The target was cobyrinic acid a,c-diamide synthase (CobB-cbiA) from Nitrososphaerota, possibly a single domain of it: MKFLDKELKIPRLVVAGVTSGVGKTSITSAIIYGIKKRGYRIQPFKVGPDYIDPSYLSAISGKDAKNLDVWLMGESELLHSFVKNSTSDISVIEGVMGYYDGFGGKTNYASTHHVASLLKSPTILILDASKTARSIAATALGFAKFHRNSRIVGIILNKIGSKKHESMCKQALASLKVSILGSILRNSESLESRHLGLIPVKEQRSLQNKIRKVSREISDSLDIDKIIQICKNVSELPKVQVKKSKTYSYSSGCT

The starting design was a 65-residue helical minibinder: MDEERRARAREVARKLAAHAEEFKERYPEYSLEELMERIVEYTDYDKLLEEYPEEFEELLEEALR

In silico complex, binder last:
């Protein structure tokens, strides 16, 4: 039957990247690992249309991941699925491609931003620092301002080359008033989904051990306690029954 | 059967096939059926498939052609 009239403040977080290949899977797995080490149960989700990375998330969380694909499901079904499946303490959503990259390539439709907006979810943005220092602040500012409804509240720096490099990036970001939640060295091990195939990770013990090890090592570089605070500081979800004749005013365009 | 629900099943079938074809470019060693089973595993459409087993198979075959 219908929605429950209980409070819909499901603790939740979107983990997004500026592009594909910035380390979303490794870092999302590490966030899940760190939150679980603090005693919380996690329900993982993956923004579609990626159906490989959910198996990583299932392995590290111990719960079957679910896909959130606006193009396939529509907004109403996506909301229903999120509420129905969010039965743990915290729901963690791994983004797809770049945060604003939508289905079909021309708009934000079905992008990670679209899903985050629908769920009124805080977003942590992963920045690739490997070829930049001060310019990383321009990138972060651009992502924060590109759409009016972005809820980018934290940043994780990936592919840092040295402590001096990290210091330069942090100085550049200081004026943005977002939390820097971690810095990950360029030589850290990572998870690569391309070579896993479609065999469920839960059936591959050696891969499960690698996922756990990589997640633990990256988690040591993250401010997990502050990430938990971000997950809990959320608005109520849109009510599911509001789908009759009324739709969300989601604009996929840019200003 | 509800015409609206049948129309939804047809639409889902076409979208699943489109996702599977895109996914097959990345994983050419897998059949479209294997890819579609994987996609269904990560969504909540398993109940829809159980309600329309023969019709859903027919719709999937049409969508894959």
């Amino acid at each position: 039957m219908k929605f429950l009239d209980k409070e819909l403040k499901i603790p939740r977080l979107v983990v997004a990247g500026v592009t594909s290949g910035v380390g979303k899977t490794s870092i999302t797995s590490a966030i899940i690992y760190g939150i679980k080490k603090r005693g919380y149960r996690i329900q993982p989700f993956k923004v579609g249309p990626d159906y490989i990375d959910p198996s990583y998330l299932s392995a590290i969380s111990g719960k079957d991941a679910k896909n959130l694909d606006v193009w396939l499901m529509g907004e109403s079904e996506l909301l229903h699925s999120f509420v129905k499946n969010s039965t743990s303490d915290i729901s963690v959503i791994e983004g797809v491609m770049g945060y604003y990259d939508g289905f079909g390539g021309k708009t934000n439709y079905a992008s990670t931003h679209h899903v985050a907006s629908l769920l009124k979810s805080p977003t942590i943005l992963i920045l690739d620092a490997s070829k930049t220092a001060r310019s990383i602040a321009a990138t972060a500012l651009g992502f924060a301002k590109f759409h009016r409804n972005s809820r980018i509240v934290g940043i994780i720096l990936n592919k840092i080359g040295s402590k001096k490099h990290e210091s330069m990036c942090k100085q550049a970001l200081a004026s943005l008033k977002v939390s820097i939640l971690g810095s990950i060295l360029r030589n850290s091990e990572s998870l690569e989904s391309r070579h896993l195939g479609l065999i469920p990770v839960k059936e591959q013990r050696s891969l499960q051990n690698k996922i756990r090890k990589v997640s633990r090592e990256i988690s040591d570089s993250l401010d997990i306690d502050k990430i938990i605070q971000i997950c809990k500081n959320v608005s109520e979800l849109p009510k599911v029954q509001v789908k009759k004749s009324k739709t969300y005013s989601y604009s996929s365009g840019c200003t | 059967m509800d015409e609206e629900r049948r129309a939804r099943a047809r639409e889902v079938a076409r979208k699943l096939a489109a996702h599977a074809e895109e996914f097959k470019e990345r994983y050419p060693e897998y059949s479209l059926e294997e890819l579609m089973e994987r996609i269904v595993e990560y969504t909540d459409y398993d109940k829809l498939l159980e309600e329309y087993p023969e019709e859903f198979e027919e719709l999937l075959e049409e969508a894959l052609r």

The site ran from target Pro49, Tyr51 and Ile52, with Leu198 nearby, across the strand bearing Lys66 and Asn67 to a helical surface formed by Trp71, Leu72, Met73, Glu77, Ser81 and Asn85. The binder met it with its first three helices and their connecting loops. All structures and outcomes described here were computed, not measured in the laboratory. Each variant was built on and compared with the best design so far, termed the reference.

Carrying R26D/I39W/Y42I, the binder was predicted to bind less well than the starting design. In binder helix 2, Ile39 and Tyr42 had rested against target Tyr51, and Tyr42 had also touched Pro54 and paired its backbone with that of Asn67. Binder Arg26 had been peripheral. The variant could not be placed reliably, but enlarging one neighbor of Tyr51 while shrinking another may have spoiled the fit.

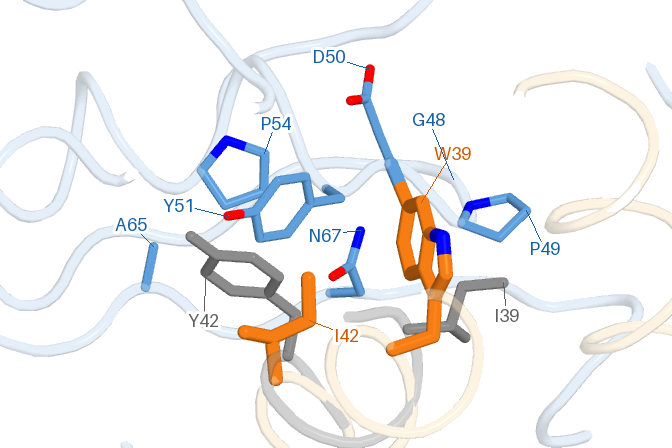
Y42I and I39W beside target Tyr51, Pro54 and Asn67, with old side chains gray, new ones orange and target residues blue. Only one of the repeated predictions is pictured each time, with dashes for its possible hydrogen bonds; some don't hold up in repeat predictions, and the text doesn't count them.

Model output for R26Q/T43D/D44T indicated impaired binding. Binder Arg26 and Thr43 had only grazed the target, whereas the loop residue Asp44 had formed a salt bridge with target Lys66 and hydrogen bonds with Ser81 and Asn85. No dependable pose emerged. Threonine cannot form that bridge, and a carboxylate placed one position earlier apparently did not compensate.

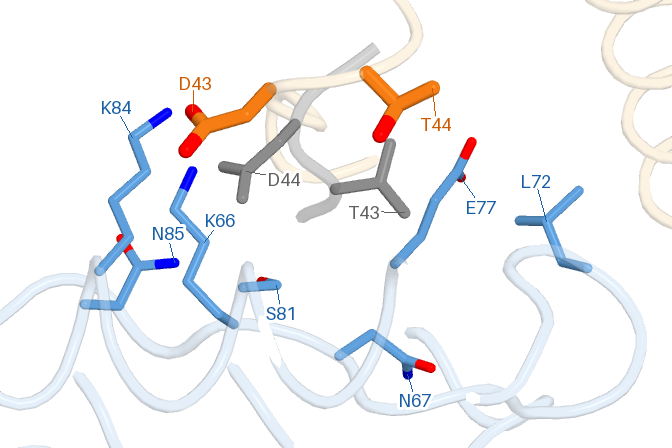
D44T and T43D, overlaid on the reference pose, near target Lys66, Ser81 and Asn85.

With R26Y/R38L/D44Y, the modelled complex seemed more loosely bound. The binder again gave up the charge of Asp44, this time for a bulky ring, and lost Arg38, which had lain against target Leu198 and Pro200. The new arrangement was uncertain, and removal of the salt bridge was a plausible but unisolated cause.

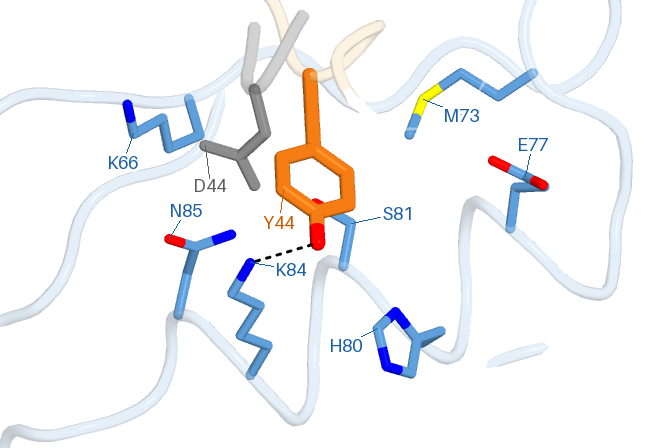
D44Y beside target Lys66, Ser81, Lys84 and Asn85.

Y30L/R38Y/E41R was predicted to be strongly affinity-enhancing, and this variant became the reference. Binder Leu30 lost the packing and hydrogen bond that tyrosine had made with target Leu198, while Tyr38 exchanged the arginine's packing for a hydrogen bond to the backbone of target Gly197. Binder Glu41 had scarcely reached target Lys66, but Arg41 engaged it through a backbone hydrogen bond. Elsewhere, binder Arg8 lost its bond to target Met73. Better seating of helix 2 may have helped, although these exchanges hardly explained so large a gain.

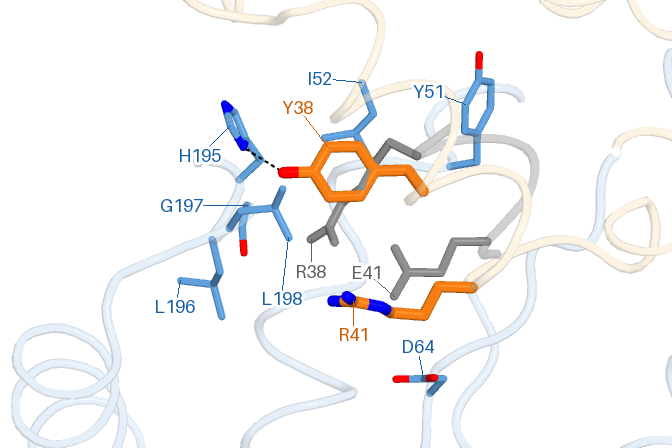
R38Y and E41R with target Tyr51, Asp64, Gly197 and Leu198.

Predicted binding by the E29Q/E34Y/T43F variant trailed far behind that of the reference. Binder Glu29 had lacked a stable partner, Glu34 had leaned on target Leu198, and Thr43 had made a backbone hydrogen bond to target Lys66. Without a trustworthy pose, crowding by phenylalanine beside the target strand remained only a possible explanation.

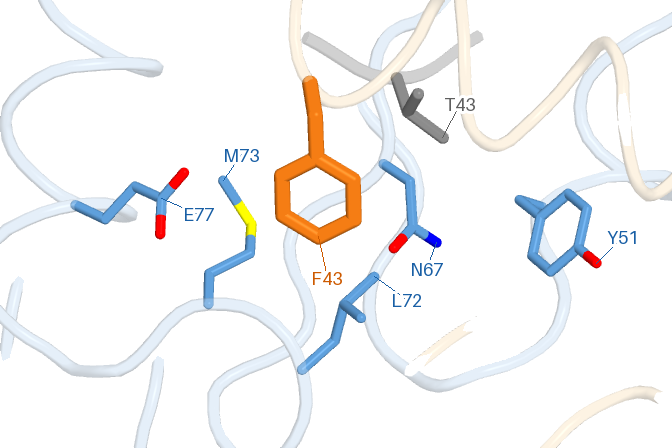
T43F, overlaid on the reference pose, near target Tyr51, Leu72 and Met73.

Per the model, binding after Y42F/T43G/E57Q moved sharply downward. Binder Tyr42 had contacted target Asp64, and together with Thr43 had made backbone hydrogen bonds to the target strand. Glu57, in binder helix 4, had made no lasting contact. The variant's position was unresolved, but glycine may have loosened the end of helix 2 that presented those bonds.

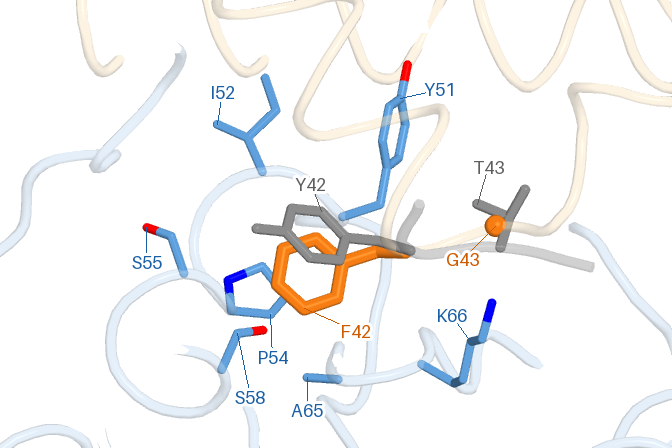
Y42F and T43G, overlaid on the reference pose, near target Tyr51, Pro54 and Lys66.

Carrying L16A/L30Y/Y38R, the binder improved in predicted binding and became the reference. The pose shifted so that the restored Tyr30 and Arg38 both lay against target Ile52, with Arg38 also contacting Tyr51 and hydrogen bonding to its backbone. Binder Ala16 merely brushed target Leu72, against which leucine had packed. Binder Arg8 regained its bond to Met73 and Tyr42 settled against Tyr51 and Asn67, though Thr43 lost its bond to Lys66. Only L16A and E41R now separated the design from the start, suggesting that a smaller residue 16 permitted a better seating.

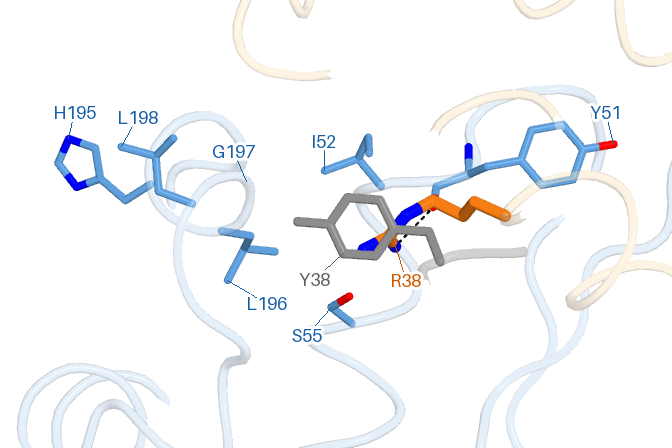
Y38R beside target Tyr51, Ile52 and Leu198.

With R8K/A16F/I39Y, the computed complex seemed far more loosely bound. Binder Lys8 kept the salt bridge to target Glu77 but lost the hydrogen bonds that arginine's branched head had made to the backbones of Leu72 and Met73. Binder Phe16 found no stable contact, and Tyr39 left target Tyr51 for Pro49, Leu72 and a hydrogen bond with Asp69. In the shifted pose, binder Tyr27 and Tyr30 slipped off Ile52 and Arg38 lost its bond to Tyr51, so the larger rings may have displaced more than they added.

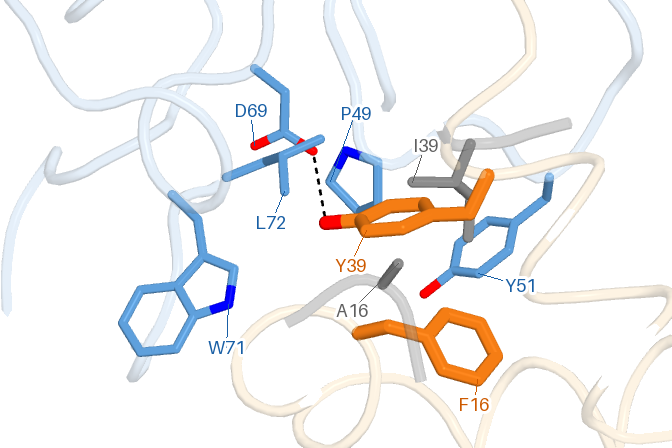
I39Y and A16F with target Pro49, Tyr51, Asp69 and Leu72.

Y30E/D44K/E51K was computed to be strongly affinity-reducing. Binder Tyr30 had covered target Ile52, and binder Glu51 had touched target Tyr248. No reliable placement was obtained. Lysine at binder position 44 would be expected to repel target Lys66, and glutamate at position 30 would make a poor partner for the hydrophobic Ile52.

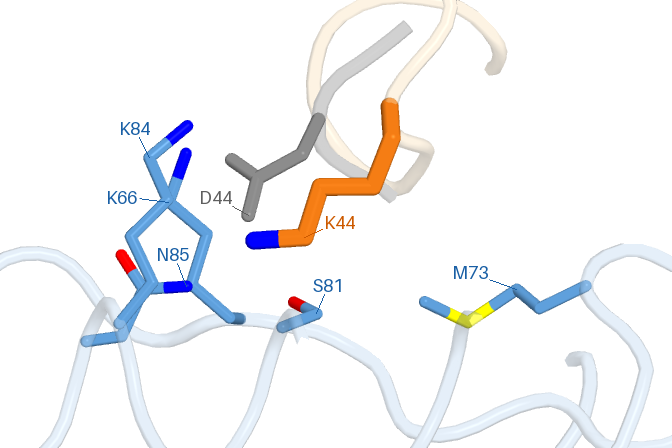
D44K, overlaid on the reference pose, near target Lys66, Ser81 and Asn85.

Modelled binding by the M1F/E29L/Y45F variant fell far short of the reference. Binder Met1 had no regular partner, and Glu29 had rested on target Leu198. Tyr45, in binder helix 3, had packed against target Leu72, Met73 and Glu77 while hydrogen bonding to the last. Phenylalanine keeps the ring but lacks the hydroxyl, a possible cause that the accompanying edits and uncertain pose left unconfirmed.

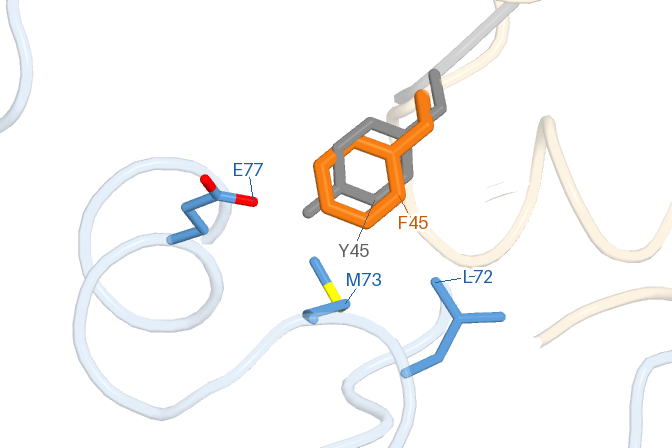
Y45F, overlaid on the reference pose, near target Leu72, Met73 and Glu77.

According to the model, binding after R8N/R38P/E51D dropped steeply. The short Asn8 lost the binder's hold on target Leu72, Met73 and Glu77 from helix 1, Pro38 hardly reached target Tyr51, and binder Asp51 no longer met Tyr248. Proline may also have distorted helix 2. The shifted pose gave binder Arg26 a salt bridge to target Asp50 and moved Tyr30 from Ile52 to Leu198, but cost binder Arg41 and Tyr45 their hydrogen bonds.

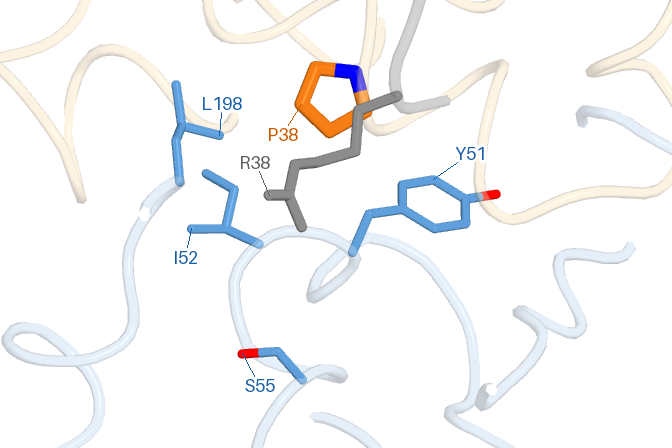
R38P beside target Tyr51, Ile52, Ser55 and Leu198.

Carrying R38E/Y42K/K47Y, the binder was essentially unchanged in predicted binding, and the reference was retained. In an altered pose, binder Glu38 kept contact with target Ile52 but lost Tyr51. Binder Lys42 gave up Pro54, yet preserved the packing against Tyr51 and backbone pairing with Asn67, and added a hydrogen bond to the backbone of target Ala65. Binder Tyr47 reached target Tyr248, where lysine had made no stable contact. Gains and losses appeared to cancel.

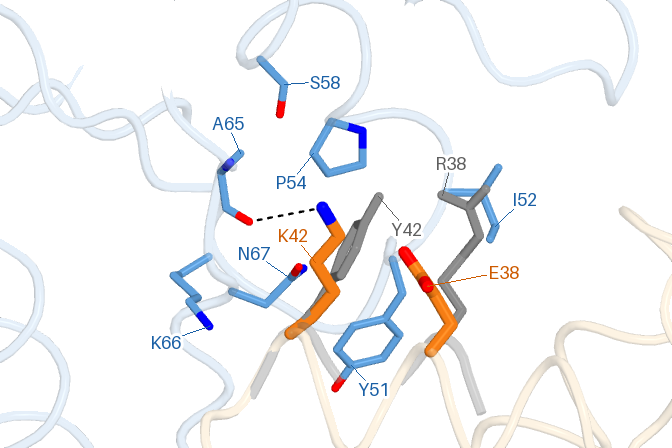
Y42K and R38E with target Tyr51, Ile52, Ala65 and Asn67.

With F23I/Y42R/L59I, the predicted complex seemed more tightly bound, and all three edits were carried forward. Binder Phe23 had touched target Pro49, whereas Ile23 fitted against Tyr51 and Ile52. Binder Arg42 no longer met Pro54, but maintained the contacts with Tyr51 and Asn67 and added a hydrogen bond to the Tyr51 backbone. Binder position 59 made no persistent contact before or after. Either interface edit could have accounted for the gain.

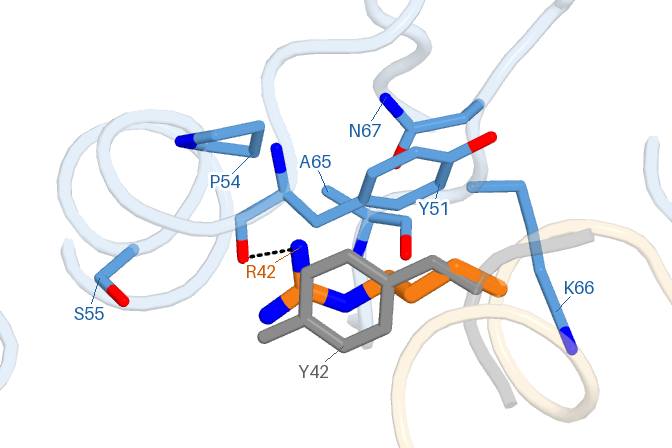
Y42R beside target Tyr51, Pro54 and Asn67.

The prediction for I39S/T43S/Y45P was a large reduction in affinity. Binder Ile39, Thr43 and Tyr45 had together covered target Tyr51, Leu72 and Met73. The variant had no well-defined pose, but the serines presumably removed useful nonpolar surface, while proline eliminated both the ring and the hydroxyl available to target Glu77.

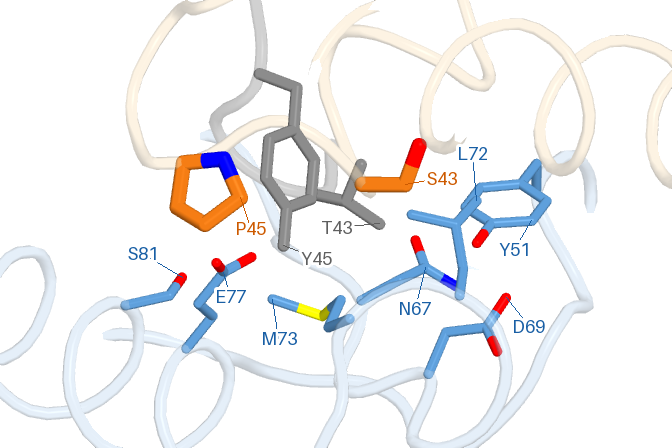
T43S and Y45P, overlaid on the reference pose, near target Leu72, Met73 and Glu77.

Computed binding by the K15F/R38Y/R42S variant lagged far behind that of the reference. Binder Lys15 had lain along target Trp71 and Leu72 and bonded to the Trp71 backbone, while both arginines had bonded to the backbone of target Tyr51. New contacts could not be assigned with confidence. Losing these long hydrogen-bond donors probably mattered, although Tyr38 had earlier featured in a favorable variant and could not be blamed alone.

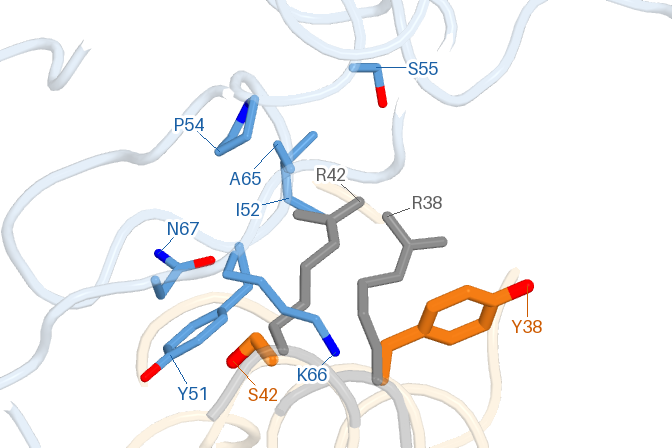
R42S and R38Y, overlaid on the reference pose, near target Tyr51, Ile52 and Asn67.

The best design overall carried L16A/F23I/E41R/Y42R/L59I and was predicted to bind far better than the start, with a confidently modelled interface: MDEERRARAREVARKAAAHAEEIKERYPEYSLEELMERIVRRTDYDKLLEEYPEEFEEILEEALR

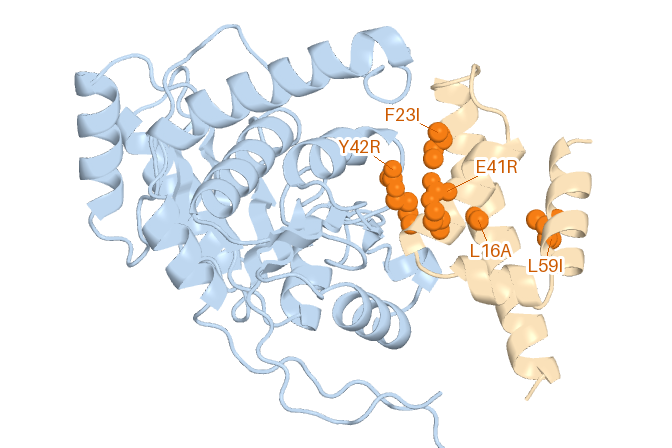
The final complex, with the target pale blue, the binder pale orange and side chains differing from the start as orange spheres.

Taken together, the predictions favored a binder that enclosed target Tyr51 and Ile52, using isoleucines at positions 23 and 39, His19, and loop tyrosines at 27 and 30. They also favored long donors reaching the target backbone: Arg38 and Arg42 at Tyr51, Lys15 at Trp71, and Arg8 at Leu72 and Met73, where it also paired with Glu77. Position 42 did not need a ring, and its backbone, with a bond from residue 41, held the target strand. The remaining surface suited a small Ala16 near target Leu72, Thr43 and Tyr45 against Leu72 and Met73, and an acidic Asp44 facing Lys66, Ser81 and Asn85. Because edits came in groups, these individual preferences remained inferences. The changes to avoid, on this evidence, were removing the charge at 44 or the hydroxyl at 45, shortening Arg8, placing bulky rings at 16, 39 or 43, and introducing glycine or proline into the contacting helices.